# Editing a minibinder against glucokinase

The target is glucokinase from Gammaproteobacteria.

Target sequence: MRFTVPEQGLGVAHLVHVDKRWVSLPGEGGHVDFAPNSEEEAIILEILRAEIGHVSAERVLSGPGLVNLYRAIVKADNRLPENLKPKDITERALADSCTDCRRALSLFCVIMGRFGGNLALNLGTFGGVFIAGGIVPRFLEFFKASGFRAAFEDKGRFKEYVHDIPVYLIVHDNPGLLGSGAHLRQTLGHIL

Starting binder: DDDDDDDDDEEALERLRKLYDDNHIIELTEEQLKNFPEIAEKVQEVAKKRKRRVSDGYLLIYI

The two are predicted to dock like this:
């Protein structure tokens, strides 16, 4: 059995390991509403709704989503955003040469944690959360030092429910193949 | 197979314990992913949780 992995965006799969086989259960978890949990995130949602209408998780958690976060942050401060690509934002954030870019990347990690924790509550995924794809490896140390884990666990009285759920970052053995979506899909297919 | 695993298991457990204790975040290479159920079992042992089978559900986020 195979699961579908989107080429540009946010893919979500619920996996179970039954009888030494991986089974992917159907769903479109990347298209649920973006769920803010801070005043800043609520302001970002308001700005993005005015621009694009329905704001799904994918509209924030993706390469284009990082650009959306950057744009909303700058607009929330009544400034004009630059026309940046996702790579520009990550590079400037890591170089600490753009405060807006660094804030956008920081929020990207926090929102990913919040989203992952929400799905873990819904699905009871005690085995763990895999994070795969090409974006997080670009800022792996930033991600590990980020608010991702705190946001993942920030579930009120249900913090203990998700506290011990490990997060597994799938990294490439050969960085030269990072641009090959077919290679990554083939590797993930071994889970199935 | 089991004979060669004792020394590798102990070293792997120590690395997994450090990563899990520090951040609850564990890096997996493509090669490690092929044997993931064994890794998951060791992670659960390091966390000192009740033994749970690796048949638990998993969430995959691809981004």
């Amino acid at each position: 059995m195979r699961f579908t992995v989107p080429e540009q965006g946010l893919g979500v799969a619920h996996l179970v390991h039954v009888d030494k086989r991986w089974v992917s259960l159907p769903g479109e978890g990347g298209h649920v509403d973006f769920a803010p949990n801070s005043e800043e995130e609520a302001i970002i949602l308001e700005i993005l709704r005015a621009e694009i209408g329905h704001v799904s998780a994918e509209r924030v958690l993706s390469g284009p989503g990082l650009v959306n976060l950057y744009r909303a942050i700058v607009k929330a401060d009544n400034r004009l955003p630059e026309n940046l690509k996702p790579k520009d934002i990550t590079e400037r954030a890591l170089a600490d040469s753009c405060t807006d870019c660094r804030r956008a990347l920081s929020l990207f990690c926090v929102i990913m944690g919040r989203f992952g924790g929400n799905l873990a509550l819904n699905l009871g995924t005690f085995g763990g959360v895999f994070i795969a794809g090409g974006i997080v490896p670009r800022f792996l140390e930033f991600f590990k030092a980020s608010g991702f884990r705190a946001a993942f666990e920030d579930k009120g009285r249900f913090k203990e429910y998700v506290h011990d759920i490990p997060v597994y970052l799938i990294v490439h053995d050969n960085p030269g193949l990072l641009g090959s979506g077919a290679h990554l899909r083939q590797t993930l297919g071994h889970i199935l | 197979d089991d004979d060669d695993d004792d020394d590798d298991d102990e070293e792997a457990l120590e690395r997994l314990r450090k990563l899990y204790d520090d951040n609850h975040i564990i890096e997996l290479t493509e090669e490690q992913l092929k044997n993931f159920p064994e890794i998951a079992e060791k992670v659960q042992e390091v966390a000192k949780k009740r033994k749970r089978r690796v048949s638990d559900g998993y969430l995959l986020i691809y981004i």

All structures and binding outcomes here are computed predictions, not measurements.

## Mutant 1

With Glu31Lys, Phe36Tyr and Leu60Phe in place, predicted binding is weaker than for the starting design. Binder Phe36 originally rests against target Trp22, Phe130 and Tyr168, while Leu60, in the binder's second strand, meets target Phe3, Ala13, Leu15 and Phe130. An added hydroxyl and a bulkier side chain may crowd this hydrophobic surface, but the mutant has no reliable pose to inspect.

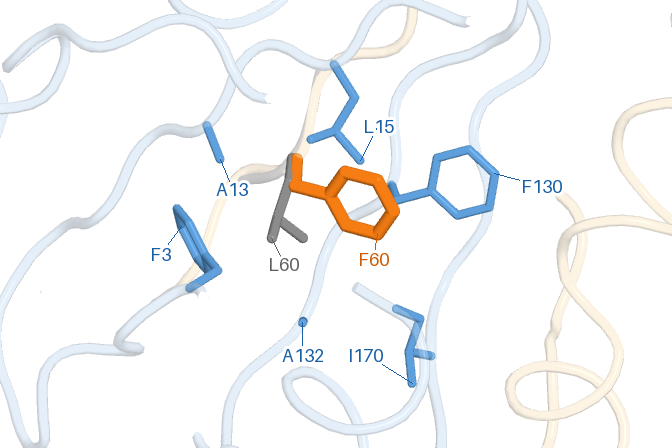
Leu60Phe near target Phe3, Leu15 and Phe130, with the old side chain gray, the new one orange and target residues blue. These views use one predicted model apiece and draw its polar contacts as dashes; a bond that most other predictions lack is treated as absent in the text.

## Mutant 2

Against the target, the Thr29Val and Ser55Leu mutant is predicted to perform far worse than the starting design. Thr29, in the binder's first strand, touches target Asp173; binder loop residue Ser55 has no stable partner. Both edits replace a hydroxyl-bearing side chain with a nonpolar one. The new placement is uncertain, and the old contacts do not explain so large a loss.

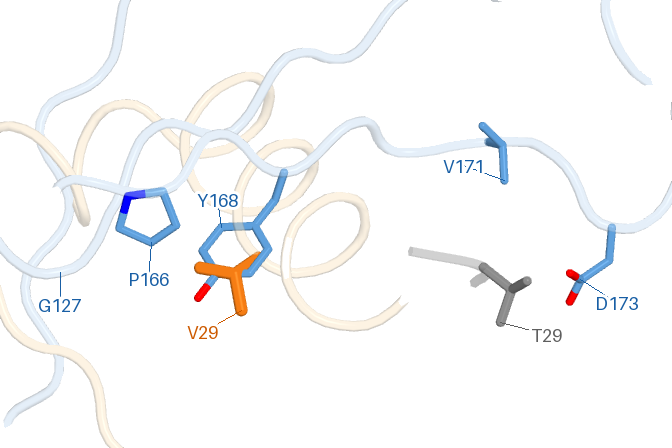
Thr29Val overlaid on the earlier pose, with target Val171 and Asp173.

## Mutant 3

Glu27Gly and Glu30Lys in the binder weaken predicted binding. Binder Glu27 starts with a salt bridge to target Lys144, and binder Glu30 hydrogen-bonds to target His172 and His183. Both also sit near target acids, but any relief of repulsion seems insufficient. No dependable pose emerges; glycine cannot keep the salt bridge and may also loosen the first strand.

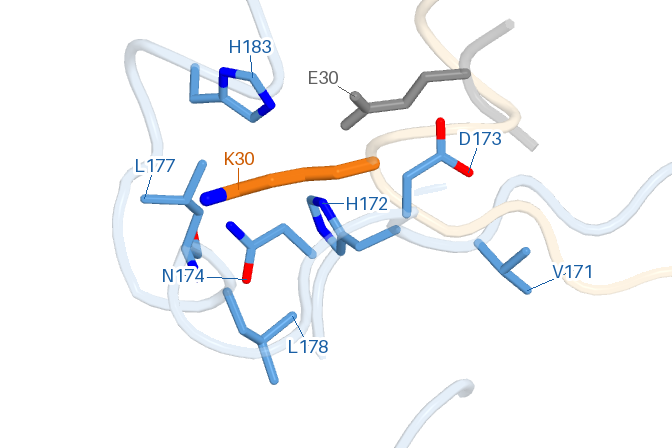
Glu30Lys overlaid on the earlier pose, with target His172, Asp173 and His183.

## Mutant 4

With Tyr58Gln, Leu59Asn and Leu60Val in place, modelled binding is weaker than for the starting design. These second-strand residues pair with the target through their backbones. Binder Tyr58 also lies against target Trp22 and Phe130, and binder Leu59 against target Leu119 and Val129. Smaller or more polar side chains probably cover these nonpolar surfaces poorly, though the mutant's contacts are unresolved.

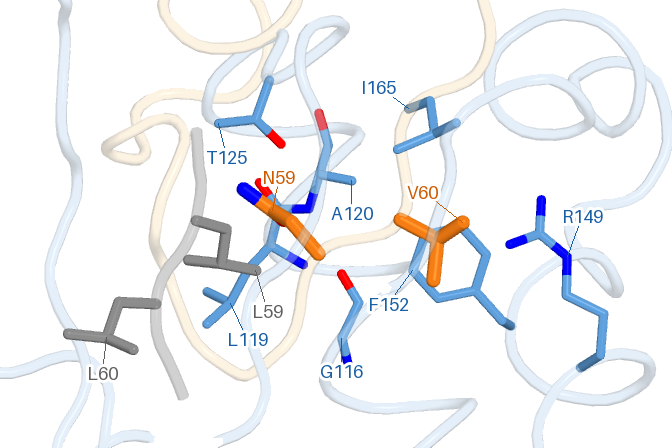
Leu59Asn and Leu60Val overlaid on the earlier pose, with target Gly116, Leu119 and Thr125.

## Mutant 5

The Glu27Asp, Phe36Ile and Tyr58Asn mutant is predicted to perform far worse than the starting design, and cannot be placed reliably. Binder Phe36 and Tyr58 share target Trp22 and Phe130, so removing both rings may dismantle an aromatic cluster. The shorter binder Asp27 might also struggle to reach target Lys144.

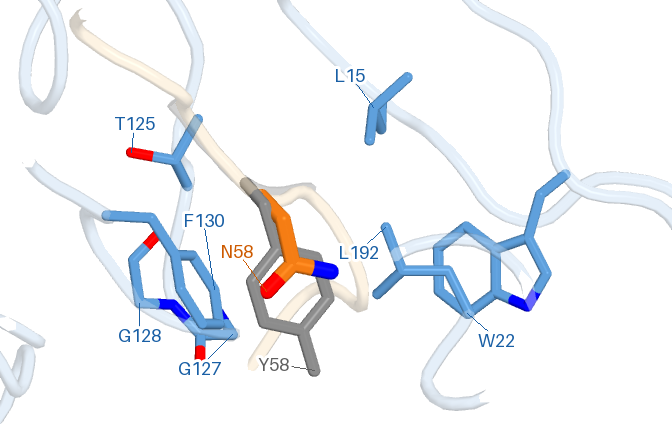
Tyr58Asn with target Leu15, Trp22 and Phe130.

## Mutant 6

Leu28Gln and Glu30Ser in the binder sharply weaken predicted binding. Binder Leu28 pairs its backbone with target Leu169 and Val171 and sets its side chain against target Phe130 and Tyr168. Glutamine is probably too polar for those rings, and serine may be too short to reach target His172 and His183. No trustworthy pose confirms either idea.

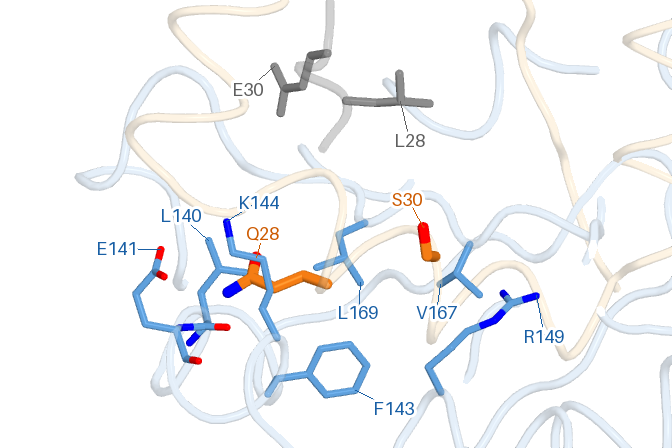
Leu28Gln and Glu30Ser overlaid on the earlier pose, with target Phe143, Lys144 and Leu169.

## Mutant 7

With Glu27Arg, Asp56Met and Tyr58Asp in place, predicted binding is much weaker than for the starting design. Binder Asp56 only grazes the target beforehand. The other edits could put a positive charge beside target Lys144 and a negative one against target Trp22 and Phe130. Both would be unfavorable, but the new geometry is uncertain.

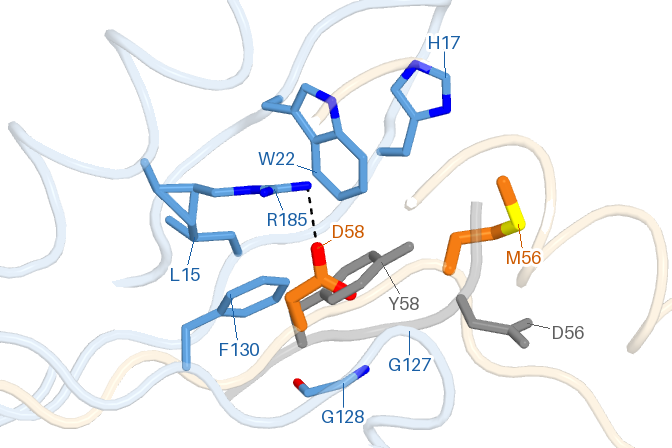
Tyr58Asp and Asp56Met with target His17, Trp22 and Phe130.

## Mutant 8

Against the target, the Arg52Leu, Tyr58Phe and Leu59Met mutant is expected to perform far worse than the starting design. Binder loop residue Arg52 has no persistent target contact, and the two strand edits keep hydrophobic side chains where the originals meet target Trp22 and Leu119. With no reliable new pose, the size of the loss is unexplained.

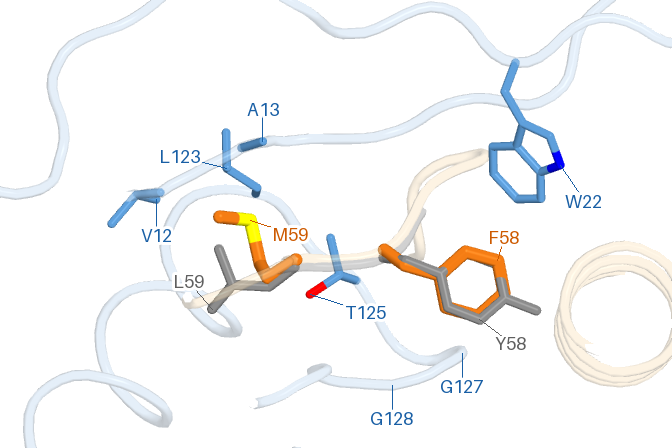
Tyr58Phe and Leu59Met with target Trp22, Leu123 and Thr125.

## Mutant 9

Leu33Ile in the binder's second helix leaves predicted binding about as it is. Isoleucine keeps leucine's contacts with target Ile170 and Ile191 but loses target Phe130, and binder His24 drops its hydrogen bond to the backbone of target His163. The patch appears to tolerate another hydrophobic shape. The edit is not kept.

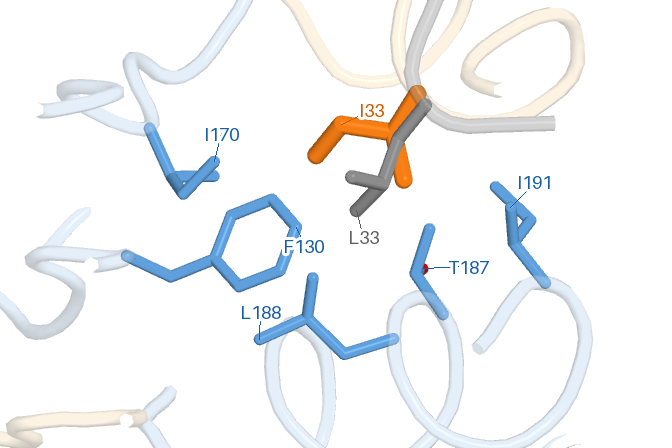
Leu33Ile with target Phe130, Ile170 and Ile191.

## Mutant 10

With Thr29Val, Glu31Asp and Tyr58Gln in place, computed binding is far weaker than for the starting design, still the best design so far. Binder Thr29 touches target Asp173, which binder Glu31 only brushes. The mutant's pose is unsettled. Losing the ring against target Trp22 and Phe130 may matter, but Thr29Val also features in an earlier large loss.

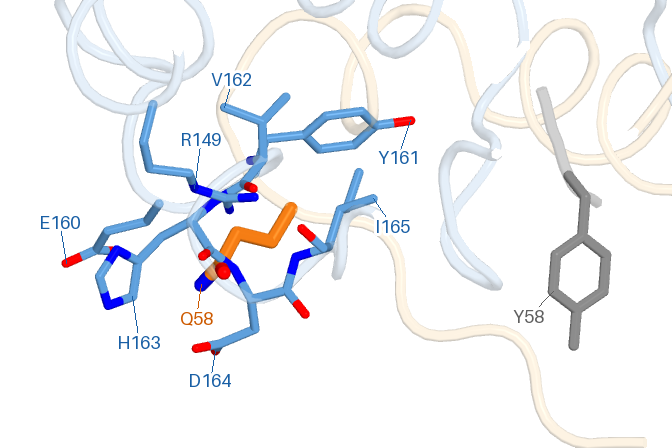
Tyr58Gln overlaid on the earlier pose, with target Tyr161, His163 and Asp164.

## Mutant 11

The Gly57Arg and Ile63Val mutant is predicted to perform better than the best design so far. Both ends of the second strand keep their backbone pairing. Binder Arg57 adds a hydrogen bond to the backbone of target Leu123 and lies along target Gly124 and Thr125, using reach that glycine lacks. Nearby, binder Ser55 gains bonds to the backbone of target Phe126 and Gly127.

The smaller binder Val63 keeps target Leu10 and trades target Leu61, Ser62 and Phe108 for Met112. Either edit could supply the gain, and both are carried forward.

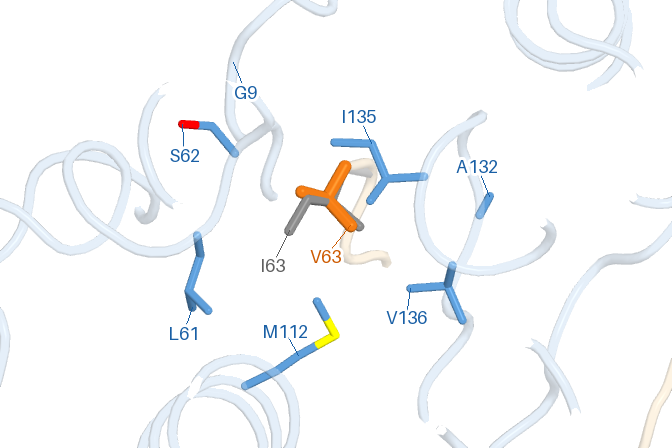
Ile63Val with target Leu61, Ser62, Met112 and Ile135.

## Mutant 12

Ile61Leu in the binder leaves modelled binding essentially unchanged. Leucine keeps the strand's backbone bonds and its contacts with target Phe115 and Val129, and adds target Val12. Binder Val63 meanwhile shifts from target Leu10 to Phe108. This looks like an even exchange of hydrophobic packing, and the edit is not adopted here.

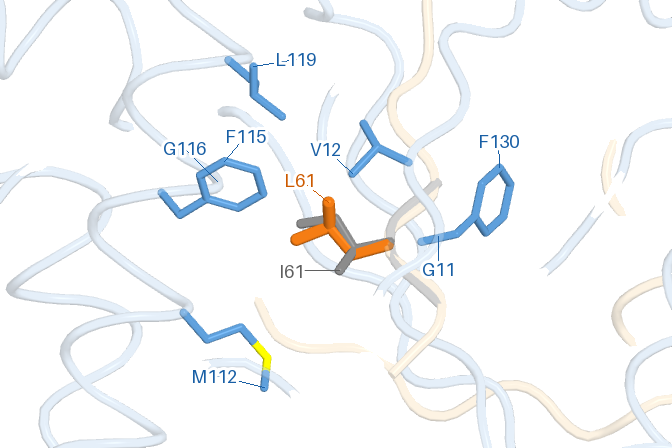
Ile61Leu with target Val12, Phe115 and Leu119.

## Mutant 13

With Phe36Ile, Ser55Thr and Tyr62Ile in place, predicted binding is weaker than for the best design so far. Binder Ile36 loses target Tyr168, and binder Thr55 gives up serine's bonds to the target backbone. Binder Ile62 gains target Phe3 but loses tyrosine's packing against target Gly133, Arg185 and Leu188, along with its hydrogen bonds to target Gly181 and Arg185. A salt bridge from binder Arg52 to target Asp164 also disappears. Any of these losses could contribute.

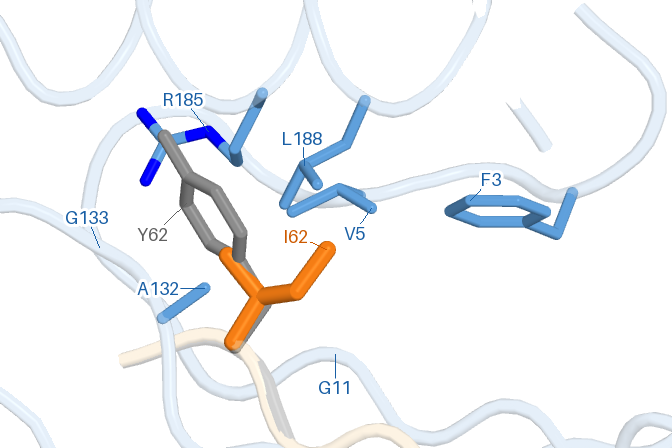
Tyr62Ile with target Phe3, Val5, Arg185 and Leu188.

## Mutant 14

Against the target, the Leu28Arg and Val54Met mutant is predicted to perform worse than the best design so far. Binder Arg28 retains the backbone pairing but loses leucine's packing against target Tyr168 and Ile170. Binder position 54 goes from skimming target Phe126 to having no regular partner. As with Leu28Gln, the result suggests that binder position 28 needs a nonpolar side chain, although neither edit is tested alone.

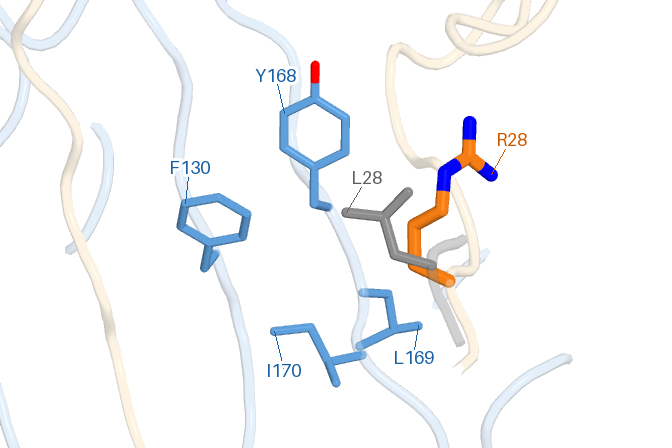
Leu28Arg with target Phe130, Tyr168 and Ile170.

## Mutant 15

Leu33Phe, Asp56Asn and Ile61Leu in the binder strengthen predicted binding. Binder Phe33 keeps target Phe130 and Ile170, loses Ile191, and reaches target Leu15, Trp22 and Leu188, plausibly because a ring spans more of this hydrophobic surface. Binder Asn56 holds target His17 as aspartate does, and binder Leu61 gains target Val12 while losing Val129. Elsewhere, binder His24 loses its hold on target Arg149, Asp164 and Val167.

Ile61Leu alone is neutral, so the gain probably involves another edit, with the contacts pointing toward Leu33Phe without isolating it. All three are carried forward.

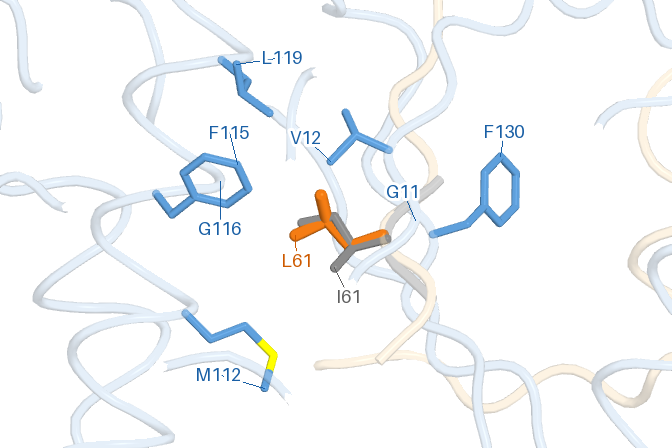
Ile61Leu with target Val12, Met112 and Phe115.

## Mutant 16

With His24Arg in place, predicted binding is stronger than for the best design so far. In the loop before the binder's first strand, histidine only grazes target Val167. Arginine forms a salt bridge with target Glu153 and lies against target Arg149 and His163. Its reach and charge pairing apparently outweigh repulsion from target Arg149. Binder Glu27 also gains target Leu140, while binder Phe33 loses target Leu15. The edit is kept.

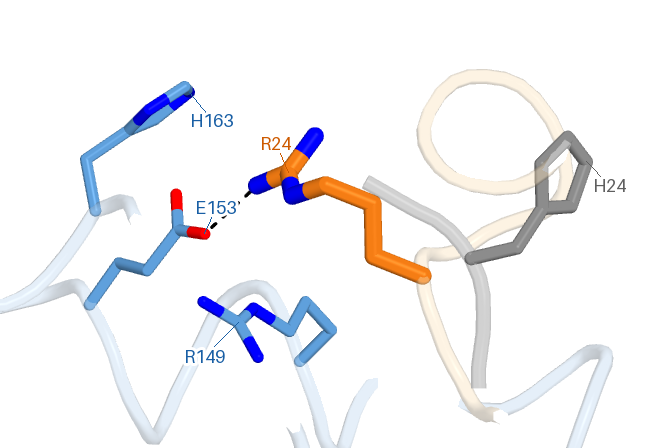
His24Arg with target Arg149, Glu153 and His163.

## Mutant 17

The Lys34Glu and Pro37Asn mutant is predicted to perform far worse than the best design so far. Binder Glu34 touches target Thr187, where lysine has no lasting contact. Binder Asn37 hydrogen-bonds to target His17 and the Lys20 backbone, but loses proline's packing against target Lys20 and Trp22. New polar contacts may not repay the loss of a rigid, nonpolar ring, and the charge reversal could also disturb the second helix.

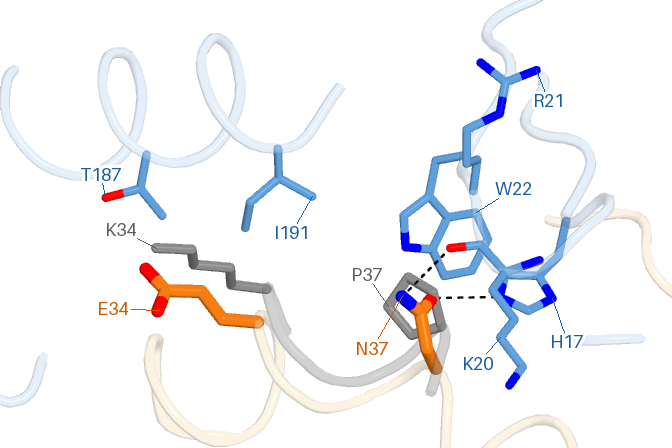
Lys34Glu and Pro37Asn with target His17, Lys20, Trp22 and Thr187.

## Mutant 18

Ile39Phe in the binder's second helix weakens predicted binding. Isoleucine contacts target Leu184 and Arg185, whereas phenylalanine keeps only Leu184. Binder Phe33 regains target Leu15, but binder Glu27 loses target Leu140. A compact branched side chain seems to fit here better than a ring, so the binder keeps Ile39.

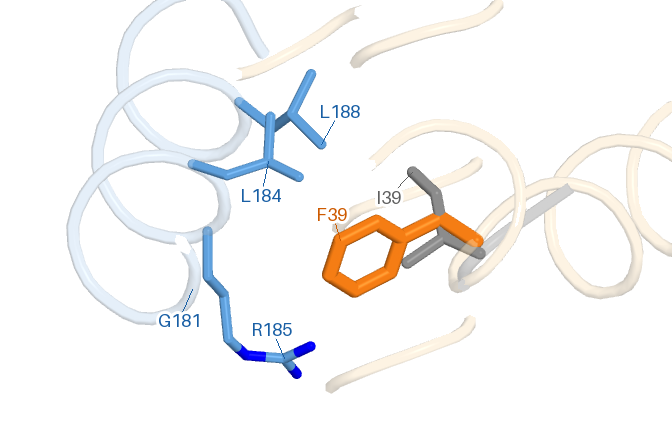
Ile39Phe with target Leu184, Arg185 and Leu188.

## The final design

The overall best is mutant 16, carrying His24Arg, Leu33Phe, Asp56Asn, Gly57Arg, Ile61Leu and Ile63Val. It is predicted to bind far better than the starting design, with a confidently modelled interface.

Final binder: DDDDDDDDDEEALERLRKLYDDNRIIELTEEQFKNFPEIAEKVQEVAKKRKRRVSNRYLLLYV

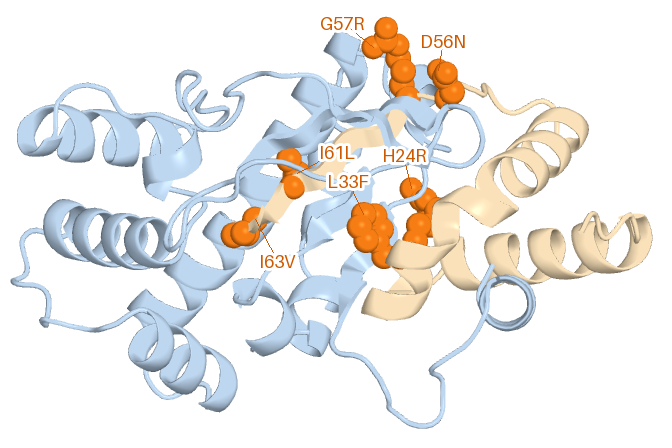
The final complex, with the target pale blue, the binder pale orange and side chains that differ from the start as orange spheres.

## What this target wants from a binder

The predictions favor two binder strands, around positions 26 to 28 and 57 to 63, that pair with the target backbone and cover its nonpolar surfaces. Binder Leu28, Tyr58, Leu59, Leu60 and Tyr62 supply much of that cover, with leucine or isoleucine at 61. The second helix adds binder Phe33 and Phe36 against target Phe130, and compact side chains at binder positions 37 and 39.

Among polar contacts, binder Arg24 opposite target Glu153 has the clearest support, and binder Glu27 retains its salt bridge to target Lys144. Binder Phe33, Asn56, Arg57 and Val63 are favored only as parts of combinations.

The predictions disfavor phenylalanine at binder position 39. Less certainly, since these edits come in groups, they argue against polar replacements at 28, 58 and 59, removing the rings at 36, 37 and 62, and replacing the glutamates at 27 and 30.